# Antibody Fv variants against a Bacillota S4 domain protein

The target was an RNA-binding S4 domain-containing protein from Bacillota.

Target sequence: MNTVMIGIKTDFIKLDQFLKFAGIAESGSYAKMMILDGTVSVNGQICTQRGKKLYSDDIVEIEDYDEIFKVTKEEE

Starting Fv, numbered sequentially along each chain: VH: QVQLVQSGAEVKKPGSSVKVSCKASGYDFDNGLMSWVRQAPGQGLEWIGGIILINGKINYNAKFQGRVTITVDKSTTTAYMELSSLRSEDTAVYFCARLLNDPDKPGMWVWGQGTTVTVSS VL: DIQMTQSPSSLSASVGDRVTITCKASQSVGYFLAWYQQKPGKAPKFLIYAISLRASGVPDRFSGSGSGTDFTLTISSLQPEDFATYFCQQSKGLPFTFGQGTKLEIK

All structures and outcomes here were computed, so each ranking reflects a prediction rather than an assay.

1. Light G30S, in CDR-L1, was predicted to be strongly beneficial relative to the starting design. The glycine had only grazed target M1, E61 and I68, whereas the serine hydrogen-bonded to E61. A small hydroxyl can donate to a carboxylate while taking up little room, which probably explained the gain. This variant became the best design so far.

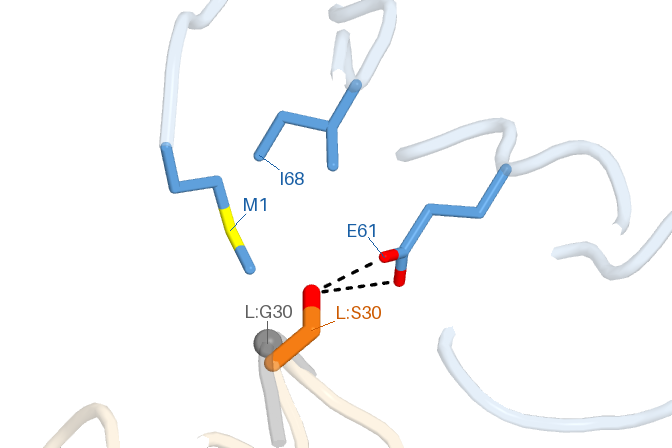
Light G30S beside target M1, E61 and I68, with the old side chain in gray, the new one in orange and target residues in blue. Each close-up shows one of several predicted models, with close polar atoms joined by dashes; the text follows the consensus of the predictions, so the two can differ.

2. Light S30M ranked far lower than the best design so far. The methionine lay against target M1, E61 and I68 but made no hydrogen bond to E61. Neighboring light Y31 lost its packing with target I59, while heavy K57 gained contact with target D37. Added bulk appeared to be a poor substitute for a donor beside this carboxylate, and the serine stayed.

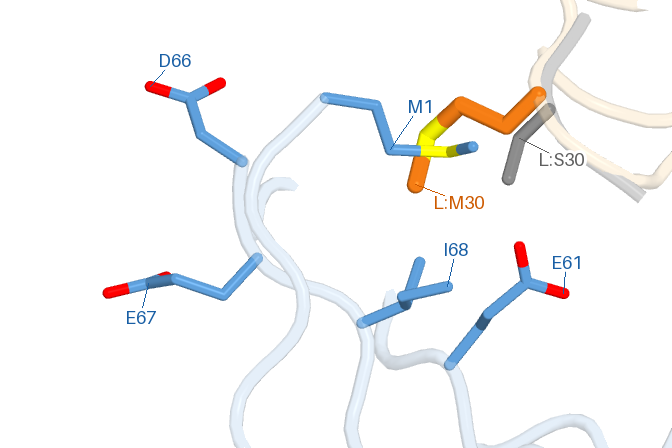
Light S30M with target M1, E61, D66, E67 and I68.

3. With heavy L99V/light A50N, the modelled interaction got much weaker. Heavy L99 in CDR-H3 had rested against target Q45 and I46, and light A50 in CDR-L2 against target N43. The variant could not be placed reliably on the target, so its contacts were unknown. Valine may have been too short or asparagine too large, but their effects could not be separated. Neither was kept.

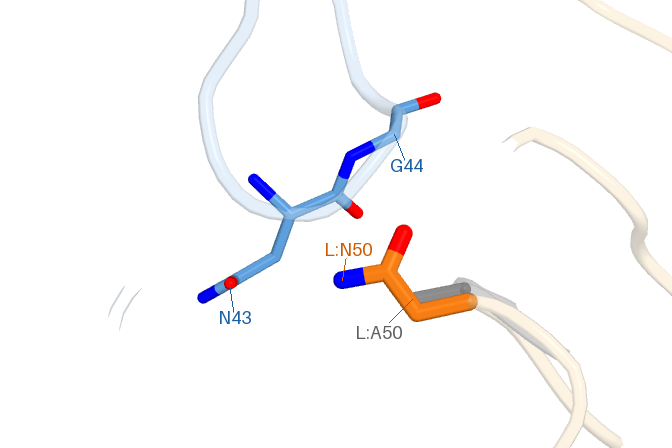
Light A50N near target N43 and G44, with the variant superimposed on the earlier design's pose.

4. Heavy M34I/G107P gave much higher predicted affinity. In CDR-H3, heavy G107 had made a backbone hydrogen bond to target Q45, and the proline packed against that residue instead. Heavy W109 gained a hydrogen bond to Q45 as heavy L99 lost contact with it. Heavy position 34, in CDR-H1, had no consistent target contact before or after. Proline may have stiffened the loop in a favorable shape, although an indirect contribution from the isoleucine could not be excluded. Both mutations were carried forward.

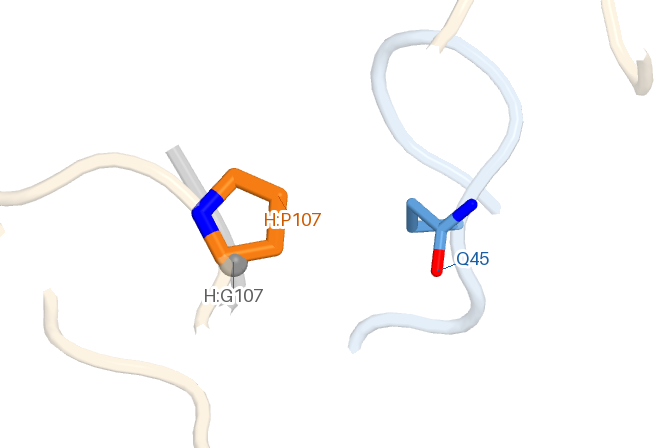
Heavy G107P next to target Q45.

5. Heavy N101R/light Y31R was predicted to be strongly deleterious. Heavy N101 in CDR-H3 had hydrogen-bonded to the backbone of target I46 and T48 and to the T48 side chain, while touching C47 and Q49. Light Y31 in CDR-L1 had covered target I59 and I68. No dependable binding pose emerged for the variant. A long, charged arginine plausibly suited neither the close polar fit nor the hydrophobic patch, though either mutation could have caused the drop. The pair was discarded.

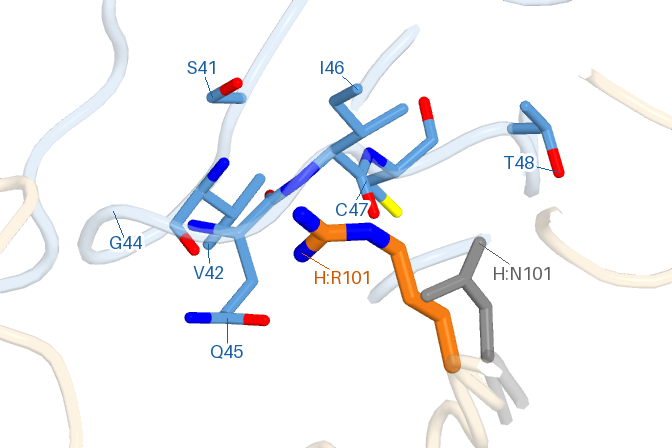
Heavy N101R overlaid on the earlier design's pose, with target S41, V42 and G44 through T48.

6. Heavy L99Q was predicted to be neutral. The leucine's packing against target I46 gave way to hydrogen bonds with target Q45 and the I46 backbone. In CDR-H2, heavy I54 shifted from target L36 to T48, and heavy N55 and K57 lost their hydrogen bonds to target D37. The gains and losses may have cancelled, suggesting that this site could accept a polar side chain with suitable partners. The best design so far retained leucine.

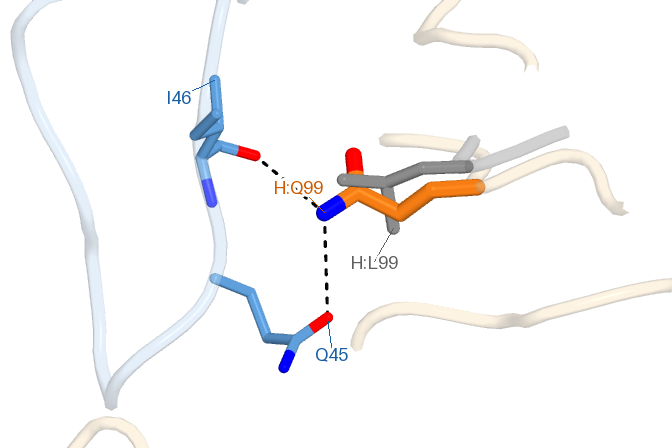
Heavy L99Q alongside target Q45 and I46.

7. Heavy N55S/N101D ranked far lower. Heavy N55 in CDR-H2 had hydrogen-bonded to target D37 and the L36 backbone, which the shorter serine scarcely reached. Heavy D101 still bonded to target T48 and added a bond to Q49, but lost the I46 backbone bond and the C47 contact. Elsewhere, heavy K57 lost its bond to the target D37 backbone, while heavy P103 met target Q49 and light S91 bonded to the target G44 backbone. Aspartate lacks the amide donor that asparagine can offer a backbone carbonyl, a likely cost, although the serine may also have contributed. Both asparagines stayed.

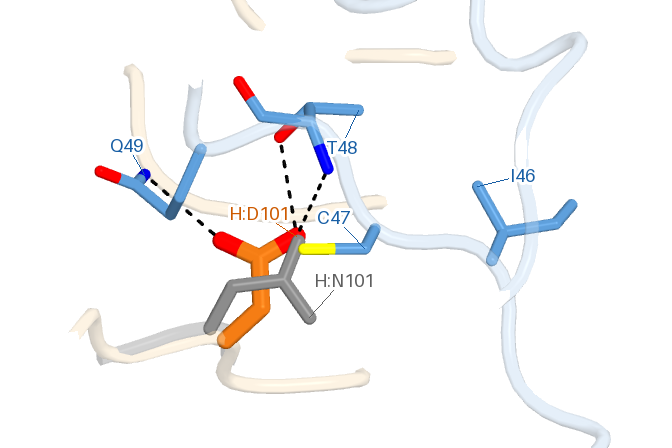
Heavy N101D with target I46, C47, T48 and Q49.

8. Predicted affinity was lower for heavy N55F/light F32N. Heavy F55 leaned on target L36 without the asparagine's hydrogen bonds, and heavy K57 lost its bond to the target D37 backbone. In CDR-L1, light F32 had spanned target S41, G44 and E61; asparagine kept the G44 contact and hydrogen-bonded to E61 but no longer packed against S41. New contacts from heavy G32 to target T48 and from heavy I52 to target G38 and I46 did not compensate. Lost aromatic coverage, lost CDR-H2 bonds or both may have been responsible. The variant was set aside.

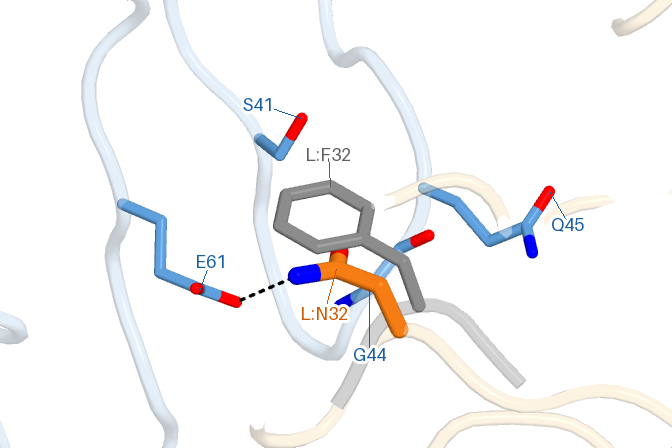
Light F32N among target S41, G44, Q45 and E61.

9. Heavy D102Y/light S91R weakened the modelled interaction. The backbone of heavy D102 in CDR-H3 had hydrogen-bonded to target K52, whereas the tyrosine only brushed Q49 and K52. Light position 91, in CDR-L3, exchanged a marginal contact with target G44 for one with Q45. Besides costing that bond, the pair made the binder more positive, which may have been unfavorable near target K52 and K53. Neither mutation was retained.

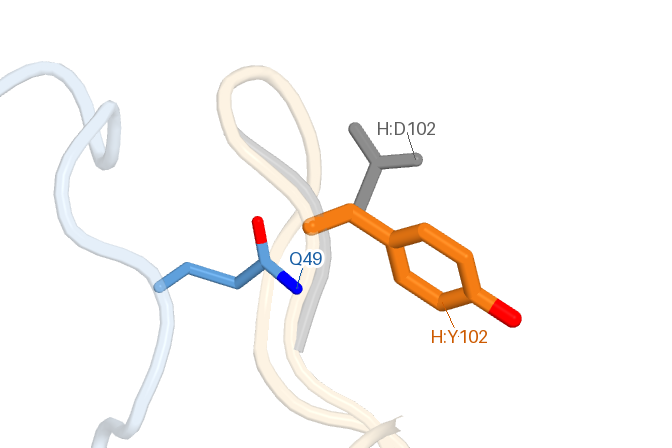
Heavy D102Y near target Q49.

10. Heavy K105D/P106Q, in CDR-H3, was predicted to be deleterious. The backbone hydrogen bond from heavy position 105 to target K52 survived the charge reversal, while the faint contact of heavy P106 with K52 disappeared. Light Y49 lost its packing against target Q45, and light S91 gained a bond to the target G44 backbone. These small shifts did not clearly explain the result, though removing proline may have loosened the loop. The best design so far was unchanged.

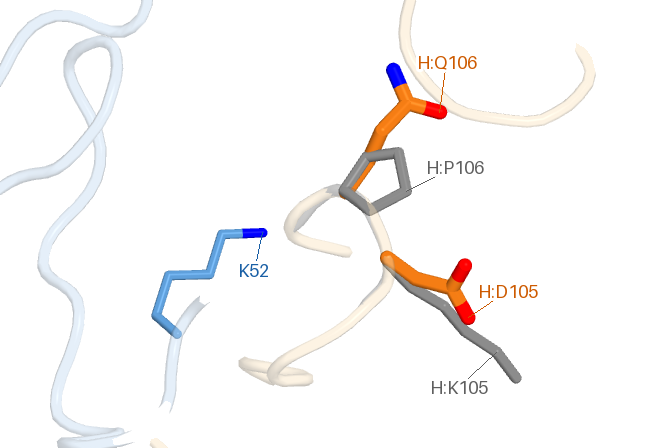
Heavy K105D/P106Q beside target K52.

11. Heavy P103Q ranked about level with the best design so far. Like the proline, the glutamine at this CDR-H3 position touched target G51 and made a backbone-to-backbone hydrogen bond with target K53. Reliance on the main chain probably explained the tolerance. Light Y49 again lost contact with target Q45, this time without evident cost. Proline was kept.

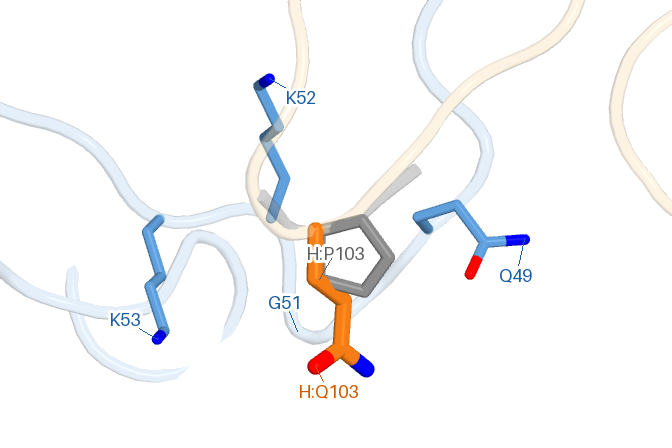
Heavy P103Q with target Q49, G51, K52 and K53.

12. For heavy L33W/light Y31H, predicted affinity was much lower. Heavy position 33, in CDR-H1, packed against target I46 with either side chain. Light H31 still reached target I59 but lost the tyrosine's contact with I68, and light S91 gained a bond to the target G44 backbone. The smaller, more polar histidine may have covered the isoleucines poorly, or the bulky tryptophan may have strained the fit. Both mutations were dropped.

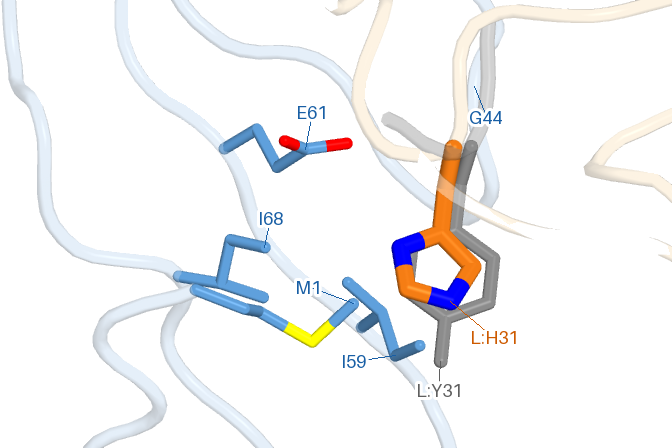
Light Y31H with target M1, G44, I59, E61 and I68.

13. Light S30E/Y31D made the modelled interaction far weaker. It removed the serine that bonded to target E61 and the ring that covered target I59 and I68, and the resulting pose was too uncertain to assign contacts. Carboxylates at these positions would be expected to repel E61 and to match the hydrophobic patch poorly. The variant was not carried forward.

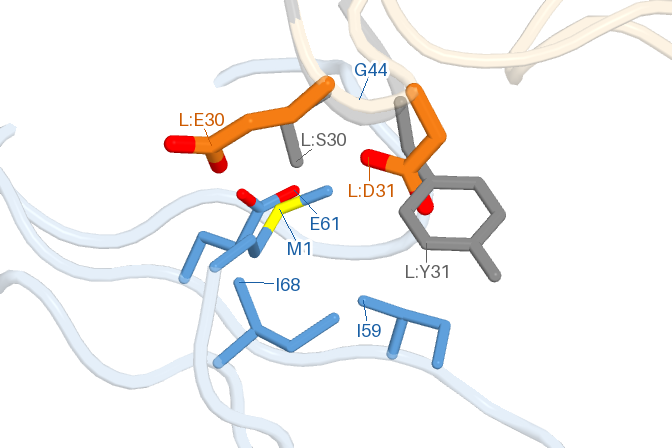
Light S30E/Y31D placed on the earlier design's pose, near target M1, G44, I59, E61 and I68.

14. Heavy I52L/light F96W ranked higher. In CDR-H2, heavy I52 had only skimmed target L36, D37, G38 and T48, while leucine settled against D37 and T48. In CDR-L3, light F96 had made no persistent contact, and tryptophan just reached target I46. Heavy I54 lost contact with target L36, and the hydrogen bonds from heavy N55 and N101 to the side chains of target D37 and T48, respectively, disappeared. Leucine's different branching may have improved the fit, but its effect was not isolated from the tryptophan's. Both entered the best design so far.

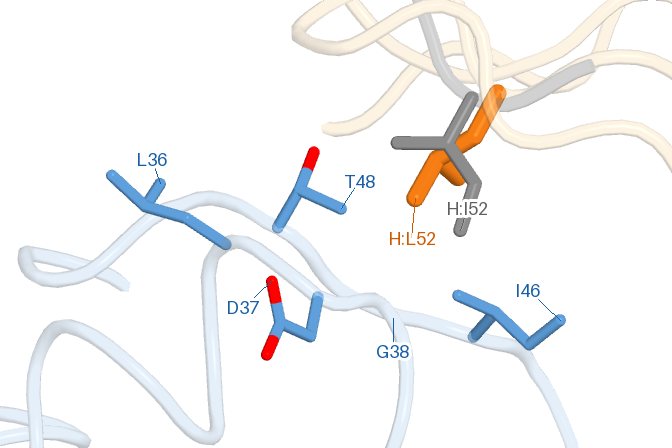
Heavy I52L among target L36, D37, G38, I46 and T48.

15. Heavy D102Q/P107Q was predicted to be deleterious. Heavy Q102 lost the backbone hydrogen bond to target K52, as the tyrosine had. Heavy Q107 packed against target V42 and Q45 and bonded to the Q45 backbone. Heavy N31 and G32 gained contacts around target T48 and Q49, but heavy L52 came away from target D37 and T48, and heavy K57 lost its bond to the D37 backbone. The aspartate and proline may have supported a loop shape that mattered more than the added contacts. Both were retained.

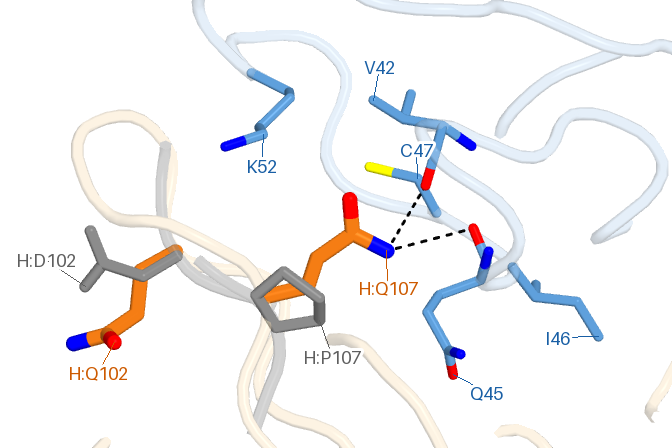
Heavy D102Q/P107Q with target V42, Q45, I46, C47 and K52.

The best design overall was variant 14, which carried heavy M34I/I52L/G107P and light G30S/F96W. It ranked far higher than the start, and its interface was predicted with confidence.

Final sequence: VH: QVQLVQSGAEVKKPGSSVKVSCKASGYDFDNGLISWVRQAPGQGLEWIGGILLINGKINYNAKFQGRVTITVDKSTTTAYMELSSLRSEDTAVYFCARLLNDPDKPPMWVWGQGTTVTVSS VL: DIQMTQSPSSLSASVGDRVTITCKASQSVSYFLAWYQQKPGKAPKFLIYAISLRASGVPDRFSGSGSGTDFTLTISSLQPEDFATYFCQQSKGLPWTFGQGTKLEIK

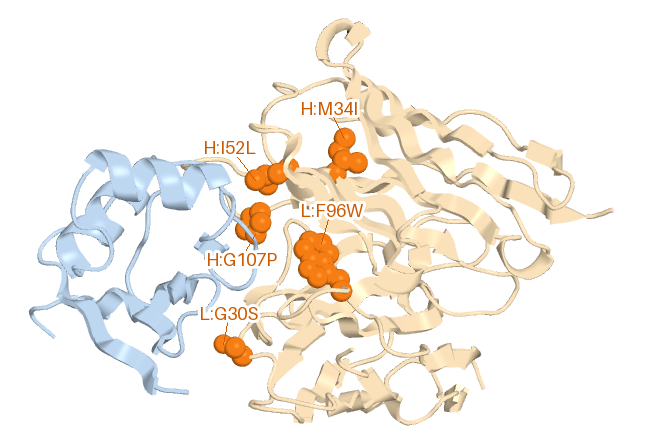
The whole final complex, with the target in pale blue, the binder in pale orange and side chains that differ from the start as orange spheres.

Against this target, the predictions favored a CDR-H3 that followed the loop from target Q45 to K53. The preferred design had an amide at heavy 101 for the target I46 and T48 backbone, with heavy P107 and W109 meeting target Q45. Leucines at heavy 33 and 99 packed against target I46. Heavy D102 and K105 offered backbone bonds to target K52, and heavy D104 formed a salt bridge with target K53. Glutamine was tolerated at heavy 99 and 103.

On the light chain, the predictions favored a small donor at position 30 for target E61, an aromatic ring at 31 over target I59 and I68, and another at 32 across target S41, G44 and E61. Light Y49, A50 and L53 surrounded target N43. In CDR-H2, they favored heavy L52 against target D37 and T48, with heavy N55 and K57 bonding to the target backbone at L36 and D37.

The predictions disfavored long side chains at light 30. With less certainty, because the mutations came in pairs, they also argued against charged or smaller polar residues at light 31 and against replacing heavy N55, N101, D102, P106 or P107.